Scientist: The target is a VRR-NUC domain-containing protein from Negativicoccus succinicivorans: MIDERDVERYLIKECEKRGWLCWKFVSPGRRGVPDRIVIRPGAVAFVEVKRKGGRVSPLQLRRIDELTRRGVAARVVKTKGDIDEMIREWESRDEV

The starting nanobody, numbered sequentially, is: EVQLVESGGGLVQAGGSLRLSCVASGIISSGHQLAWYRQPPGNERDWVATITYDDSVYADSVKGRFTVSRDNAKNTLYLQMNSLEPEDTATYYCWDDGRRIWGQGTLVTVSS

Backbone model:
């Protein structure tokens, strides 16, 4: 069974392969912020990592929505496949 | 190239219900944040609701009246609108944040 740590480890590894930063994100005094900030040339995205079958809490959804409504990329991933798809989408966008 | 097409808009009396659909021409990843926005006549586009996987959040003005849902087998996003008010009159757009694409919109008119 793939747990949340396995999904997060995969995200970190796939970012490292591409030379992208994948830092733990913390906002002191503000709960529910996404787990990771991914920095690649010309782009920043926040990523909330969950295990397969995990729920995104109402607070976490609120934080993600606050970011995306301001034009800041924020995404939930629950599987290695989700990460592959997200990265594929990012790489497709960057090539343009 | 994936396109989003909204449908289901129309004229409805206040207090009524309407269900909007947004059909994608290709597969939509369940990890995408899908959203409904609306643009009242002469105003800016306002956020209505977002769904990610099966979890959703709503604007305060529609909470309890509107429900967003998705059918992944049909690549379709829905917006069920109940207890409609004249202030809900707008062109409704769907948005796929993962692909950064908008639909073309469907007009909803709520009469008194």
């Amino acid at each position: 069974m793939i747990d949340e740590r396995d999904v997060e480890r995969y995200l970190i590894k796939e970012c490292e392969k591409r030379g992208w930063l994948c830092w733990k994100f913390v906002s002191p005094g503000r709960r529910g912020v996404p787990d990771r900030i991914v920095i690649r040339p010309g782009a920043v995205a926040f990523v909330e990592v969950k295990r397969k079958g995990g729920r995104v809490s109402p607070l976490q959804l609120r934080r993600i929505d606050e970011l995306t409504r301001r034009g800041v990329a924020a995404r939930v991933v629950k599987t290695k496949g989700d990460i592959d798809e997200m990265i594929r989408e990012w790489e497709s966008r960057d090539e343009v | 190239e994936v396109q989003l097409v909204e449908s289901g808009g129309g004229l409805v009396q206040a207090g009524g219900s309407l269900r909007l659909s947004c059909v994608a021409s290709g597969i939509i990843s369940s990890g995408h944040q899908l959203a409904w926005y609306r643009q009242p006549p002469g105003n800016e586009r306002d956020w209505v609701a977002t769904i990610t996987y099966d979890d959703s959040v709503y604007a305060d003005s529609v909470k309890g009246r509107f429900t967003v849902s998705r059918d992944n087998a049909k690549n379709t996003l829905y917006l069920q609108m109940n207890s409609l008010e004249p202030e809900d009159t707008a062109t409704y757009y769907c948005w796929d944040d993962g692909r950064r694409i908008w639909g073309q919109g469907t007009l909803v008119t709520v009469s008194s």

Colleague: Every structure and outcome here is computed, with effects judged by comparing predicted interfaces, not by measurement.

Scientist: The first mutant carries Y53W and G98R. In the nanobody's CDR2, Tyr53 lies against target Val76 and Lys78, hydrogen-bonding to their backbones and to Asp82. In CDR3, the Gly98 backbone bonds to target Arg93. Keep or toss, binding-wise?

Colleague: Toss; predicted binding worsens sharply, and no reliable pose emerges. Tryptophan may be too large, or the new arginine may repel target Arg93.

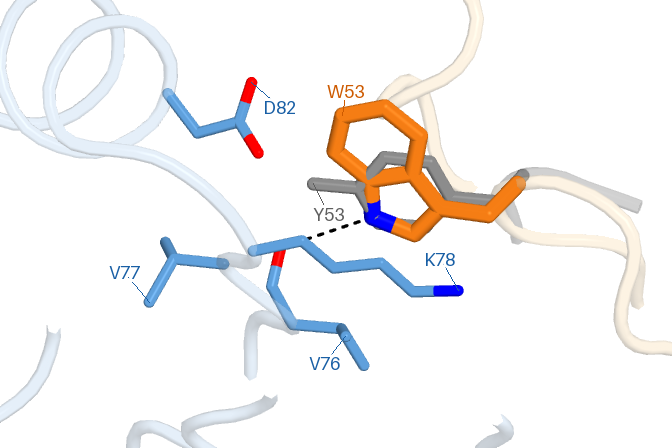
Y53W near target Val76, Lys78 and Asp82, with the old side chain gray, the new one orange and target residues blue. These views use one predicted model apiece and draw its polar contacts as dashes; the text counts only contacts that most of the models share.

Scientist: Now Y53W comes with S56T and R100N. Ser56 grazes target Leu61, and Arg100 grazes Gly71 and Arg93. Does binding go down?

Colleague: Yes, the prediction drops steeply, again without a credible pose. The shared tryptophan is a suspect, though it never appears alone.

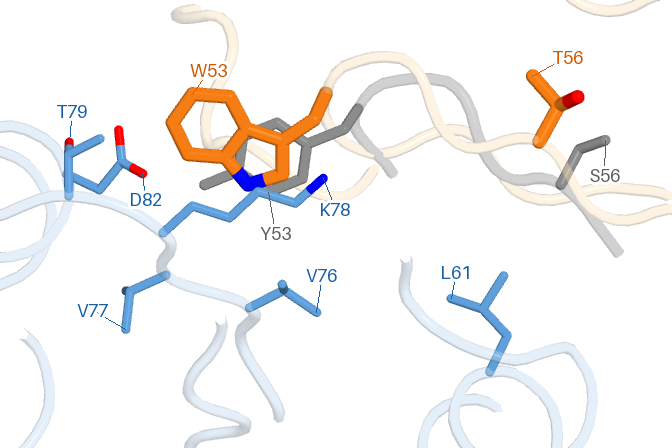
Y53W and S56T beside target Leu61, Val76, Lys78 and Asp82.

Scientist: Take S29R, G31A and D97S. In CDR1, Ser29 hydrogen-bonds to target Glu85, and the Gly31 backbone to Arg75. Asp97 skims target Thr68, Ala74 and Arg93. Would this bind weaker than the baseline, or stronger?

Colleague: Much stronger, the prediction says, so all three enter the baseline. Arg29 forms a salt bridge with target Glu85, Ser97 hydrogen-bonds to Thr68, and Ala31 makes only light contact. The nanobody's Gln33 also trades its bond to target Ala74 for bonds to Leu61 and Asp65. Charge pairing and a better polar fit probably help, but the credit can't be divided.

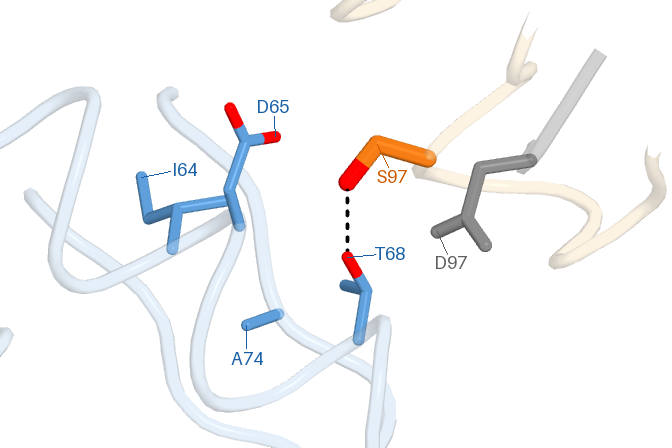
D97S near target Ile64, Asp65, Thr68 and Ala74.

Scientist: Next are Q33F and V57W. Besides making those bonds, Gln33 touches target Ile64, while Val57 rests on Pro58 and Leu61. Keep or toss?

Colleague: Toss; modelled binding is far worse, with no dependable pose. Phenylalanine can't make glutamine's hydrogen bonds, and either ring could crowd the target's helix.

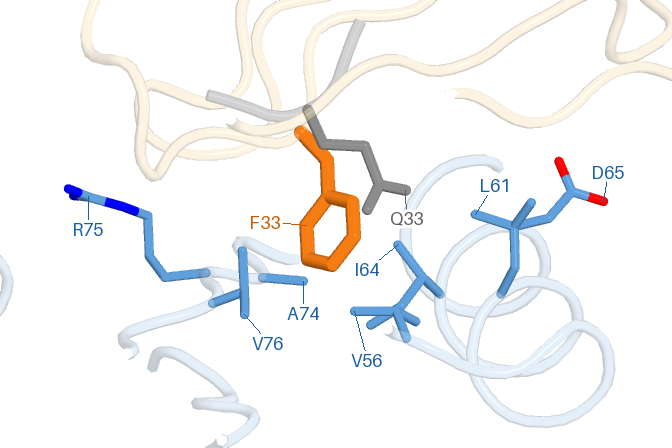
Q33F near target Leu61, Ile64 and Asp65.

Scientist: What about A31Y, W95D and S97E? Ala31 brushes target Arg75, Val76 and Asp82, Trp95 covers Thr68 and Arg69, and Ser97 bonds to Thr68. Does binding fall?

Colleague: Yes, a long way in the prediction, and the pose shifts. Tyr31 reaches target Arg75, Asp82, Glu85, Met86 and Glu89, and Glu97 pairs with Arg75. But Asp95 holds no stable contact, and Gln33 loses its hydrogen bonds. The new contacts apparently don't repay the loss of the old ones.

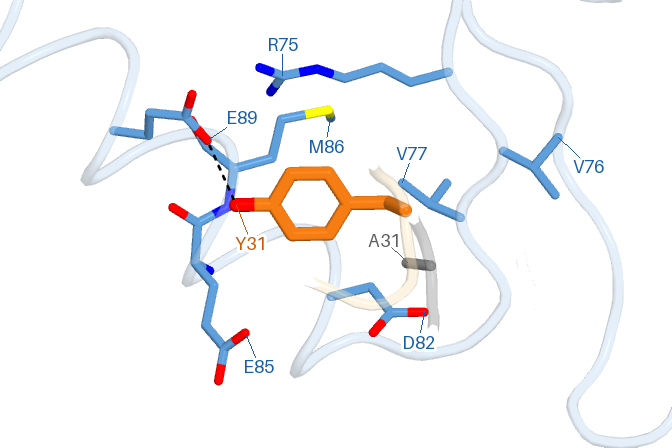
A31Y among target Arg75, Asp82, Glu85, Met86 and Glu89.

Scientist: Suppose W95D comes with S97G, at the two residues holding target Thr68. Weaker or stronger?

Colleague: Far weaker, most likely; the prediction finds no convincing pose. Removing both a broad ring and a hydroxyl plausibly leaves that stretch of helix unsupported.

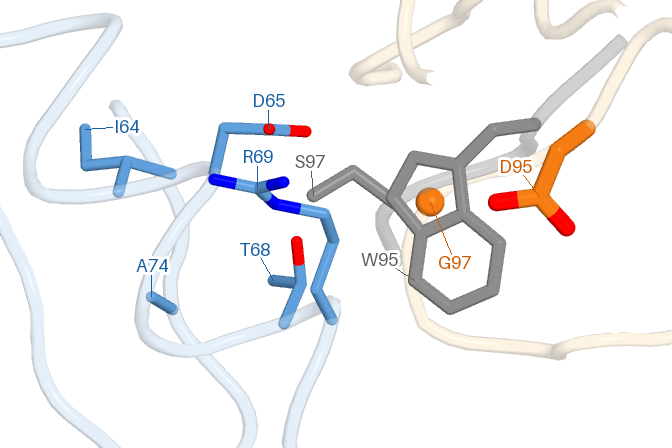
S97G and W95D opposite target Asp65, Thr68 and Arg69.

Scientist: Consider Q33V and R100V. Gln33 bonds to target Leu61 and Asp65. Arg100 now lies on target Thr68 and Gly71, near the like-charged Arg93. Keep or toss?

Colleague: Toss; predicted binding is plainly worse. Val33 touches target Arg75 and Val76 instead, and Val100 touches Gly71 and Ala73. The nanobody also loses Thr50's bond to target Asp65, and its Trp95 and Trp102 leave Arg69. A looser hold on the helix seems to outweigh any relief from repulsion.

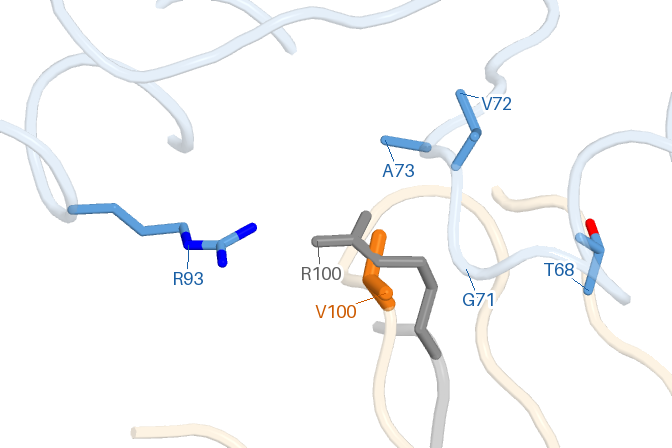
R100V near target Thr68, Gly71, Ala73 and Arg93.

Scientist: R99D and R100S replace both CDR3 arginines. Arg99 only grazes target Arg93, and Arg100 sits close to it too. Does binding decline?

Colleague: Yes, the computed drop is large, and no trustworthy pose remains. Charge alone would suggest a gain, so Arg100's packing or the loop's shape may matter more.

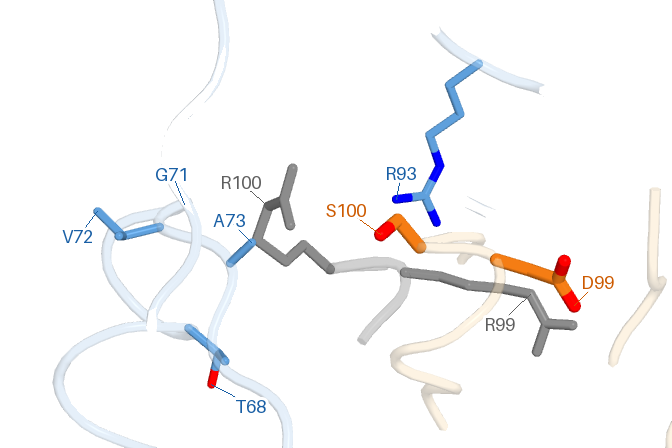
R99D and R100S near target Thr68, Gly71 and Arg93.

Scientist: Then Q33Y and R99W, replacing the glutamine bonded to target Leu61 and Asp65 and the arginine skimming Arg93. Weaker or stronger?

Colleague: Much weaker is the expectation, with no settled pose. Tyrosine can hydrogen-bond, but its rigid ring probably can't copy glutamine's geometry. The tryptophan's share is unknown.

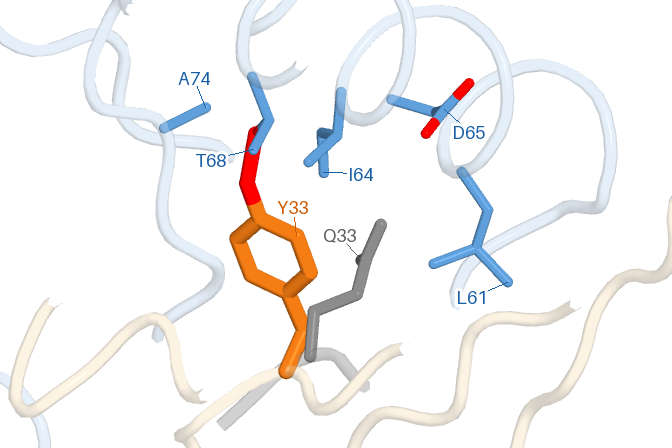
Q33Y beside target Leu61, Ile64 and Asp65.

Scientist: How about D55S with G98R? In CDR2, Asp55 forms salt bridges with target Arg55 and Lys78 and bonds to the Val56 backbone. Gly98 is just within reach of target Arg93. Keep or toss?

Colleague: Toss; predicted binding falls heavily, and the pose is uncertain. Serine can't form salt bridges, and arginine adds bulk and positive charge near target Arg93. Either could be responsible.

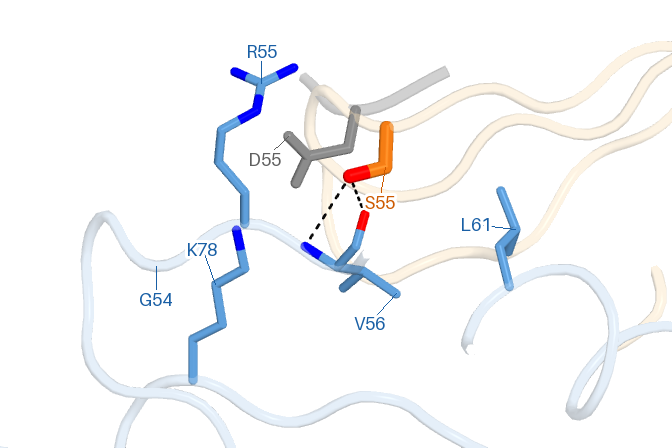
D55S near target Arg55, Val56 and Lys78.

Scientist: At two earlier positions, take Y53F and G98A. Tyr53 contacts target Val76, Lys78 and Asp82, hydrogen-bonding to the last two, and Gly98 skims Arg93. Does binding go down?

Colleague: No, predicted binding goes up instead, and both edits join the baseline. Phe53 keeps the packing without the hydrogen bonds, while Ala98 lightly touches target Arg75 and Arg93. The ring appears to matter more than its hydroxyl. Alanine might steady the loop, but the contacts don't explain the gain.

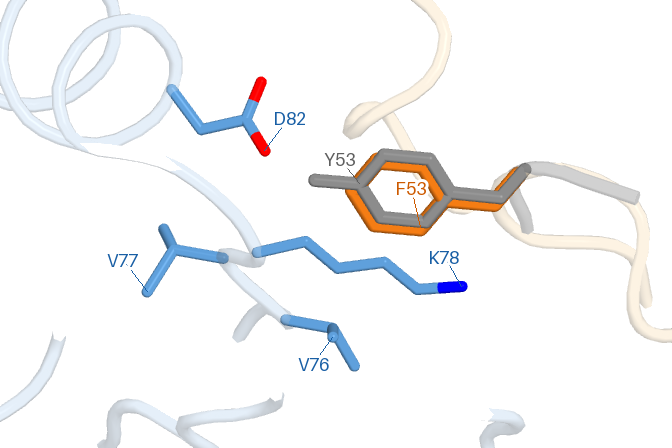
Y53F against target Val76, Lys78 and Asp82.

Scientist: Now R29G, F53I and D55A. Arg29 pairs with target Glu85, Phe53 lies on Val76, Lys78 and Asp82, and Asp55 pairs with Arg55 and Lys78. Weaker or stronger?

Colleague: Far weaker, by the prediction, which offers no reliable pose. Losing the salt bridges and the flat ring together probably removes too many anchors.

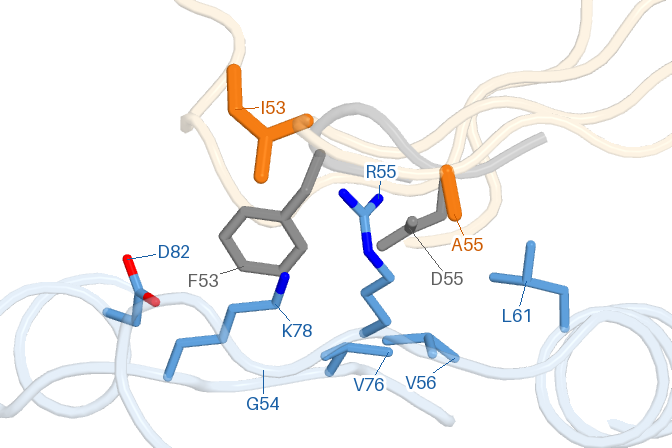
D55A and F53I near target Arg55, Val76, Lys78 and Asp82.

Scientist: Next come I51V, V57L and R100G. Ile51 has no lasting target contact, and Val57 touches target Pro58 and Leu61. Arg100 now spans target Thr68, Gly71, Val72 and Ala73, bonding to the Gly71 backbone. Keep or toss?

Colleague: Toss; modelled binding worsens greatly. Leu57 adds contact with target Arg62, but neither Val51 nor Gly100 engages the target. The nanobody's Ser97 loses its bond to target Thr68, and Thr52 slips from Val56 and Leu61 to Val76. Losing the long arginine is a likely cause, though leucine may contribute.

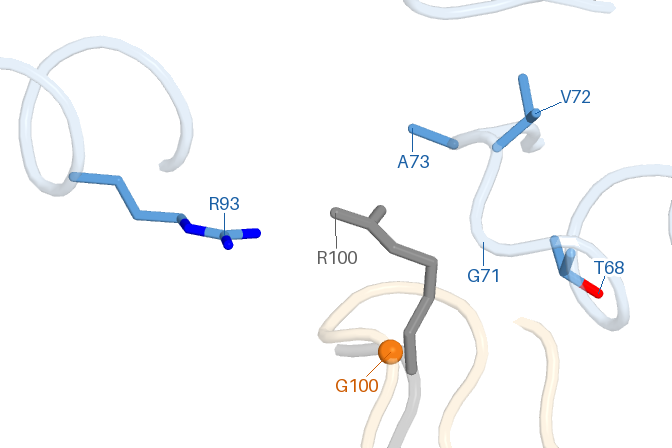
R100G near target Thr68, Gly71, Val72 and Ala73.

Scientist: With D55Q and R100S, we change the aspartate between target Arg55 and Lys78 and that same arginine. Does binding decrease?

Colleague: Yes, the predicted decrease is large. Gln55 still touches target Arg55 and bonds to the Val56 backbone, but both salt bridges vanish, and Ser100 makes no steady contact. Polarity alone seems a poor substitute for the charge at one site or the reach at the other.

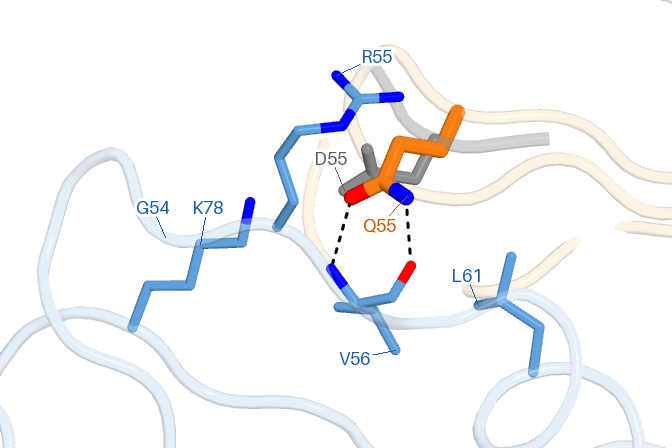
D55Q beside target Arg55, Val56 and Lys78.

Scientist: Consider T52I and V57D, both in CDR2. Thr52 touches target Val56 and Leu61, and Val57 touches Pro58 and Leu61. Weaker or stronger?

Colleague: Stronger, according to the prediction, and this pair goes into the baseline. Ile52 contacts target Val56, Leu61 and Val76 together, while Asp57 keeps only Pro58. Ala98 also settles against target Arg75. Isoleucine plausibly fills that hydrophobic patch better than threonine, though the two edits aren't separated.

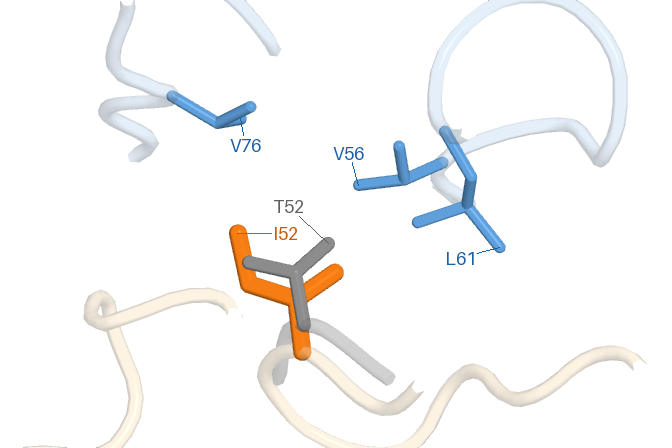
T52I among target Val56, Leu61 and Val76.

Scientist: What of Q33Y with D57L? Gln33 contacts target Leu61, Ile64 and Asp65, and Asp57 touches Pro58. Keep or toss?

Colleague: Toss; expected binding is much poorer. Tyr33 still bonds to target Asp65 but loses Leu61, while Leu57 reaches Pro58, Leu61 and Arg62. The nanobody's Thr50 loses its bond to target Asp65, and Ile52 leaves Val56 and Leu61. The larger side chains seem to displace useful neighbors.

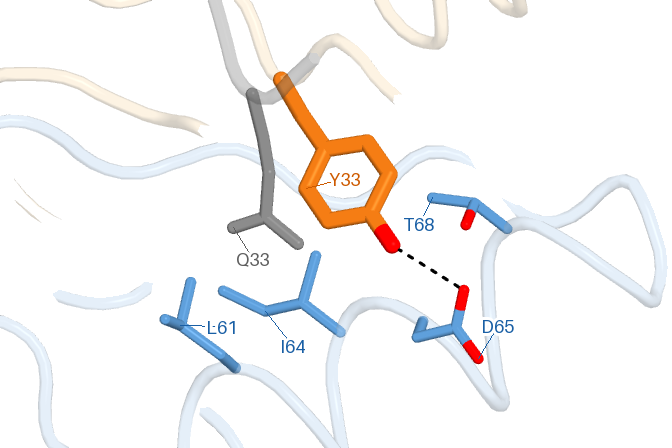
Q33Y near target Leu61, Ile64, Asp65 and Thr68.

Scientist: Take A31L, I52Y and S97M. Ala31 skims target Arg75, Val76 and Asp82, Ile52 sits in the hydrophobic patch, and Ser97 bonds to Thr68. Does binding go down?

Colleague: Yes, drastically in the prediction, with no credible pose. All three side chains grow, so crowding is plausible, and methionine also gives up serine's hydroxyl.

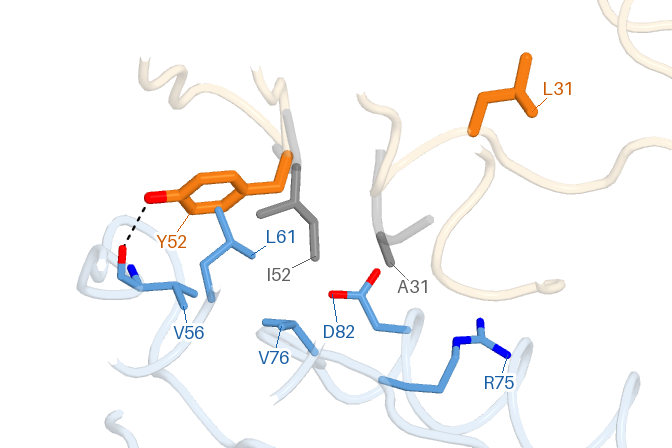
I52Y and A31L near target Val56, Leu61, Arg75, Val76 and Asp82.

Scientist: Now D55N and A98L. Asp55 bridges target Arg55 and Lys78, and Ala98 rests on Arg75. Weaker or stronger?

Colleague: Much weaker, the prediction suggests. Asn55 keeps the bond to target Val56 but neither salt bridge, and Leu98 still touches only Arg75. His32 also loses its bond to target Glu89, and Phe53 its contact with Asp82. Asparagine is nearly aspartate's shape, which points to the missing charge, though leucine's bulk could also hurt.

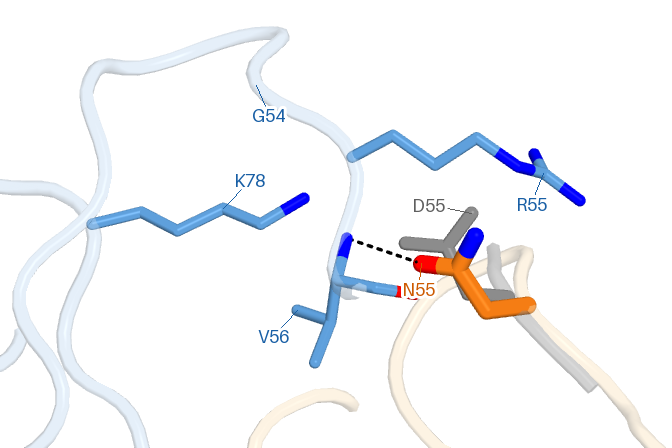
D55N near target Arg55, Val56 and Lys78.

Scientist: Then T50K, F53Y and S56V. Thr50 touches target Leu61 and bonds to Asp65, Phe53 lies on Val76, Lys78 and Asp82, and Ser56 brushes Arg55 and Leu61. Keep or toss?

Colleague: Either; predicted binding is about level, so the baseline stays. Lys50 forms a salt bridge with target Asp65, Tyr53 regains its hydrogen bonds, and Val56 hardly touches the target. Arg100 loses its bond to target Gly71. The new polar contacts may only repay the cost of shedding water.

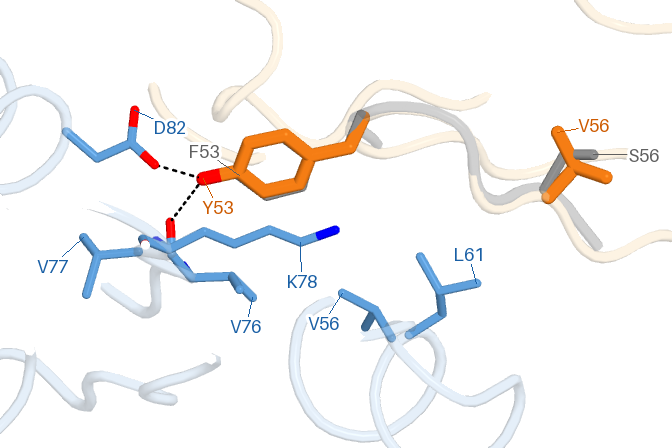
F53Y and S56V near target Leu61, Val76, Lys78 and Asp82.

Scientist: Which design comes out best overall?

Colleague: The one carrying S29R, G31A, T52I, Y53F, V57D, D97S and G98A. Its modelled interface is confident, and it is predicted to bind far better than the start: EVQLVESGGGLVQAGGSLRLSCVASGIIRSAHQLAWYRQPPGNERDWVATIIFDDSDYADSVKGRFTVSRDNAKNTLYLQMNSLEPEDTATYYCWDSARRIWGQGTLVTVSS

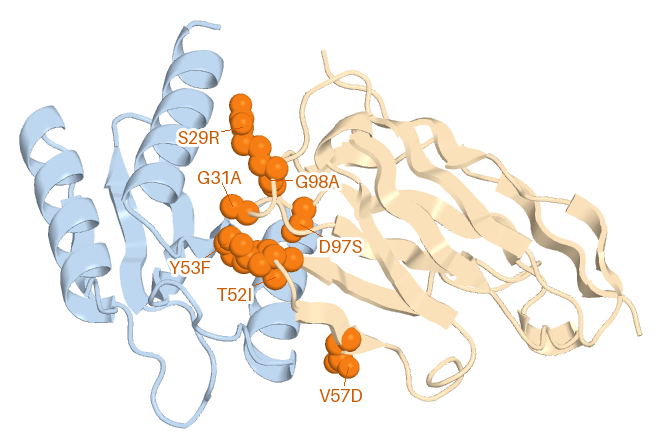
The whole final complex, with the target pale blue, the nanobody pale orange and the side chains that differ from the start as orange spheres.

Scientist: So what does this target want from a binder?

Colleague: The predictions favor matched charges: Arg29 facing target Glu85 and Glu89, and Asp55 facing target Arg55 and Lys78. Between them, they favor Ile52 on the target's Val56, Leu61 and Val76, with a phenylalanine or tyrosine ring beside it at position 53.

Along the target's helix, they favor hydrogen bonds from Gln33 and Thr50 to Asp65 and from Ser97 to Thr68, with Trp95 covering Thr68 and Arg69. Arg100 appears worth keeping for its reach over target Gly71 to Ala73, despite nearby Arg93.

They argue against neutralizing Asp55, shortening Arg100, replacing Gln33 or Trp95, and putting tryptophan at 53 or bulky side chains at 31, 57, 97 and 98. Because every mutant combines edits, these preferences are inferred from patterns, and extra contacts alone don't predict a better design.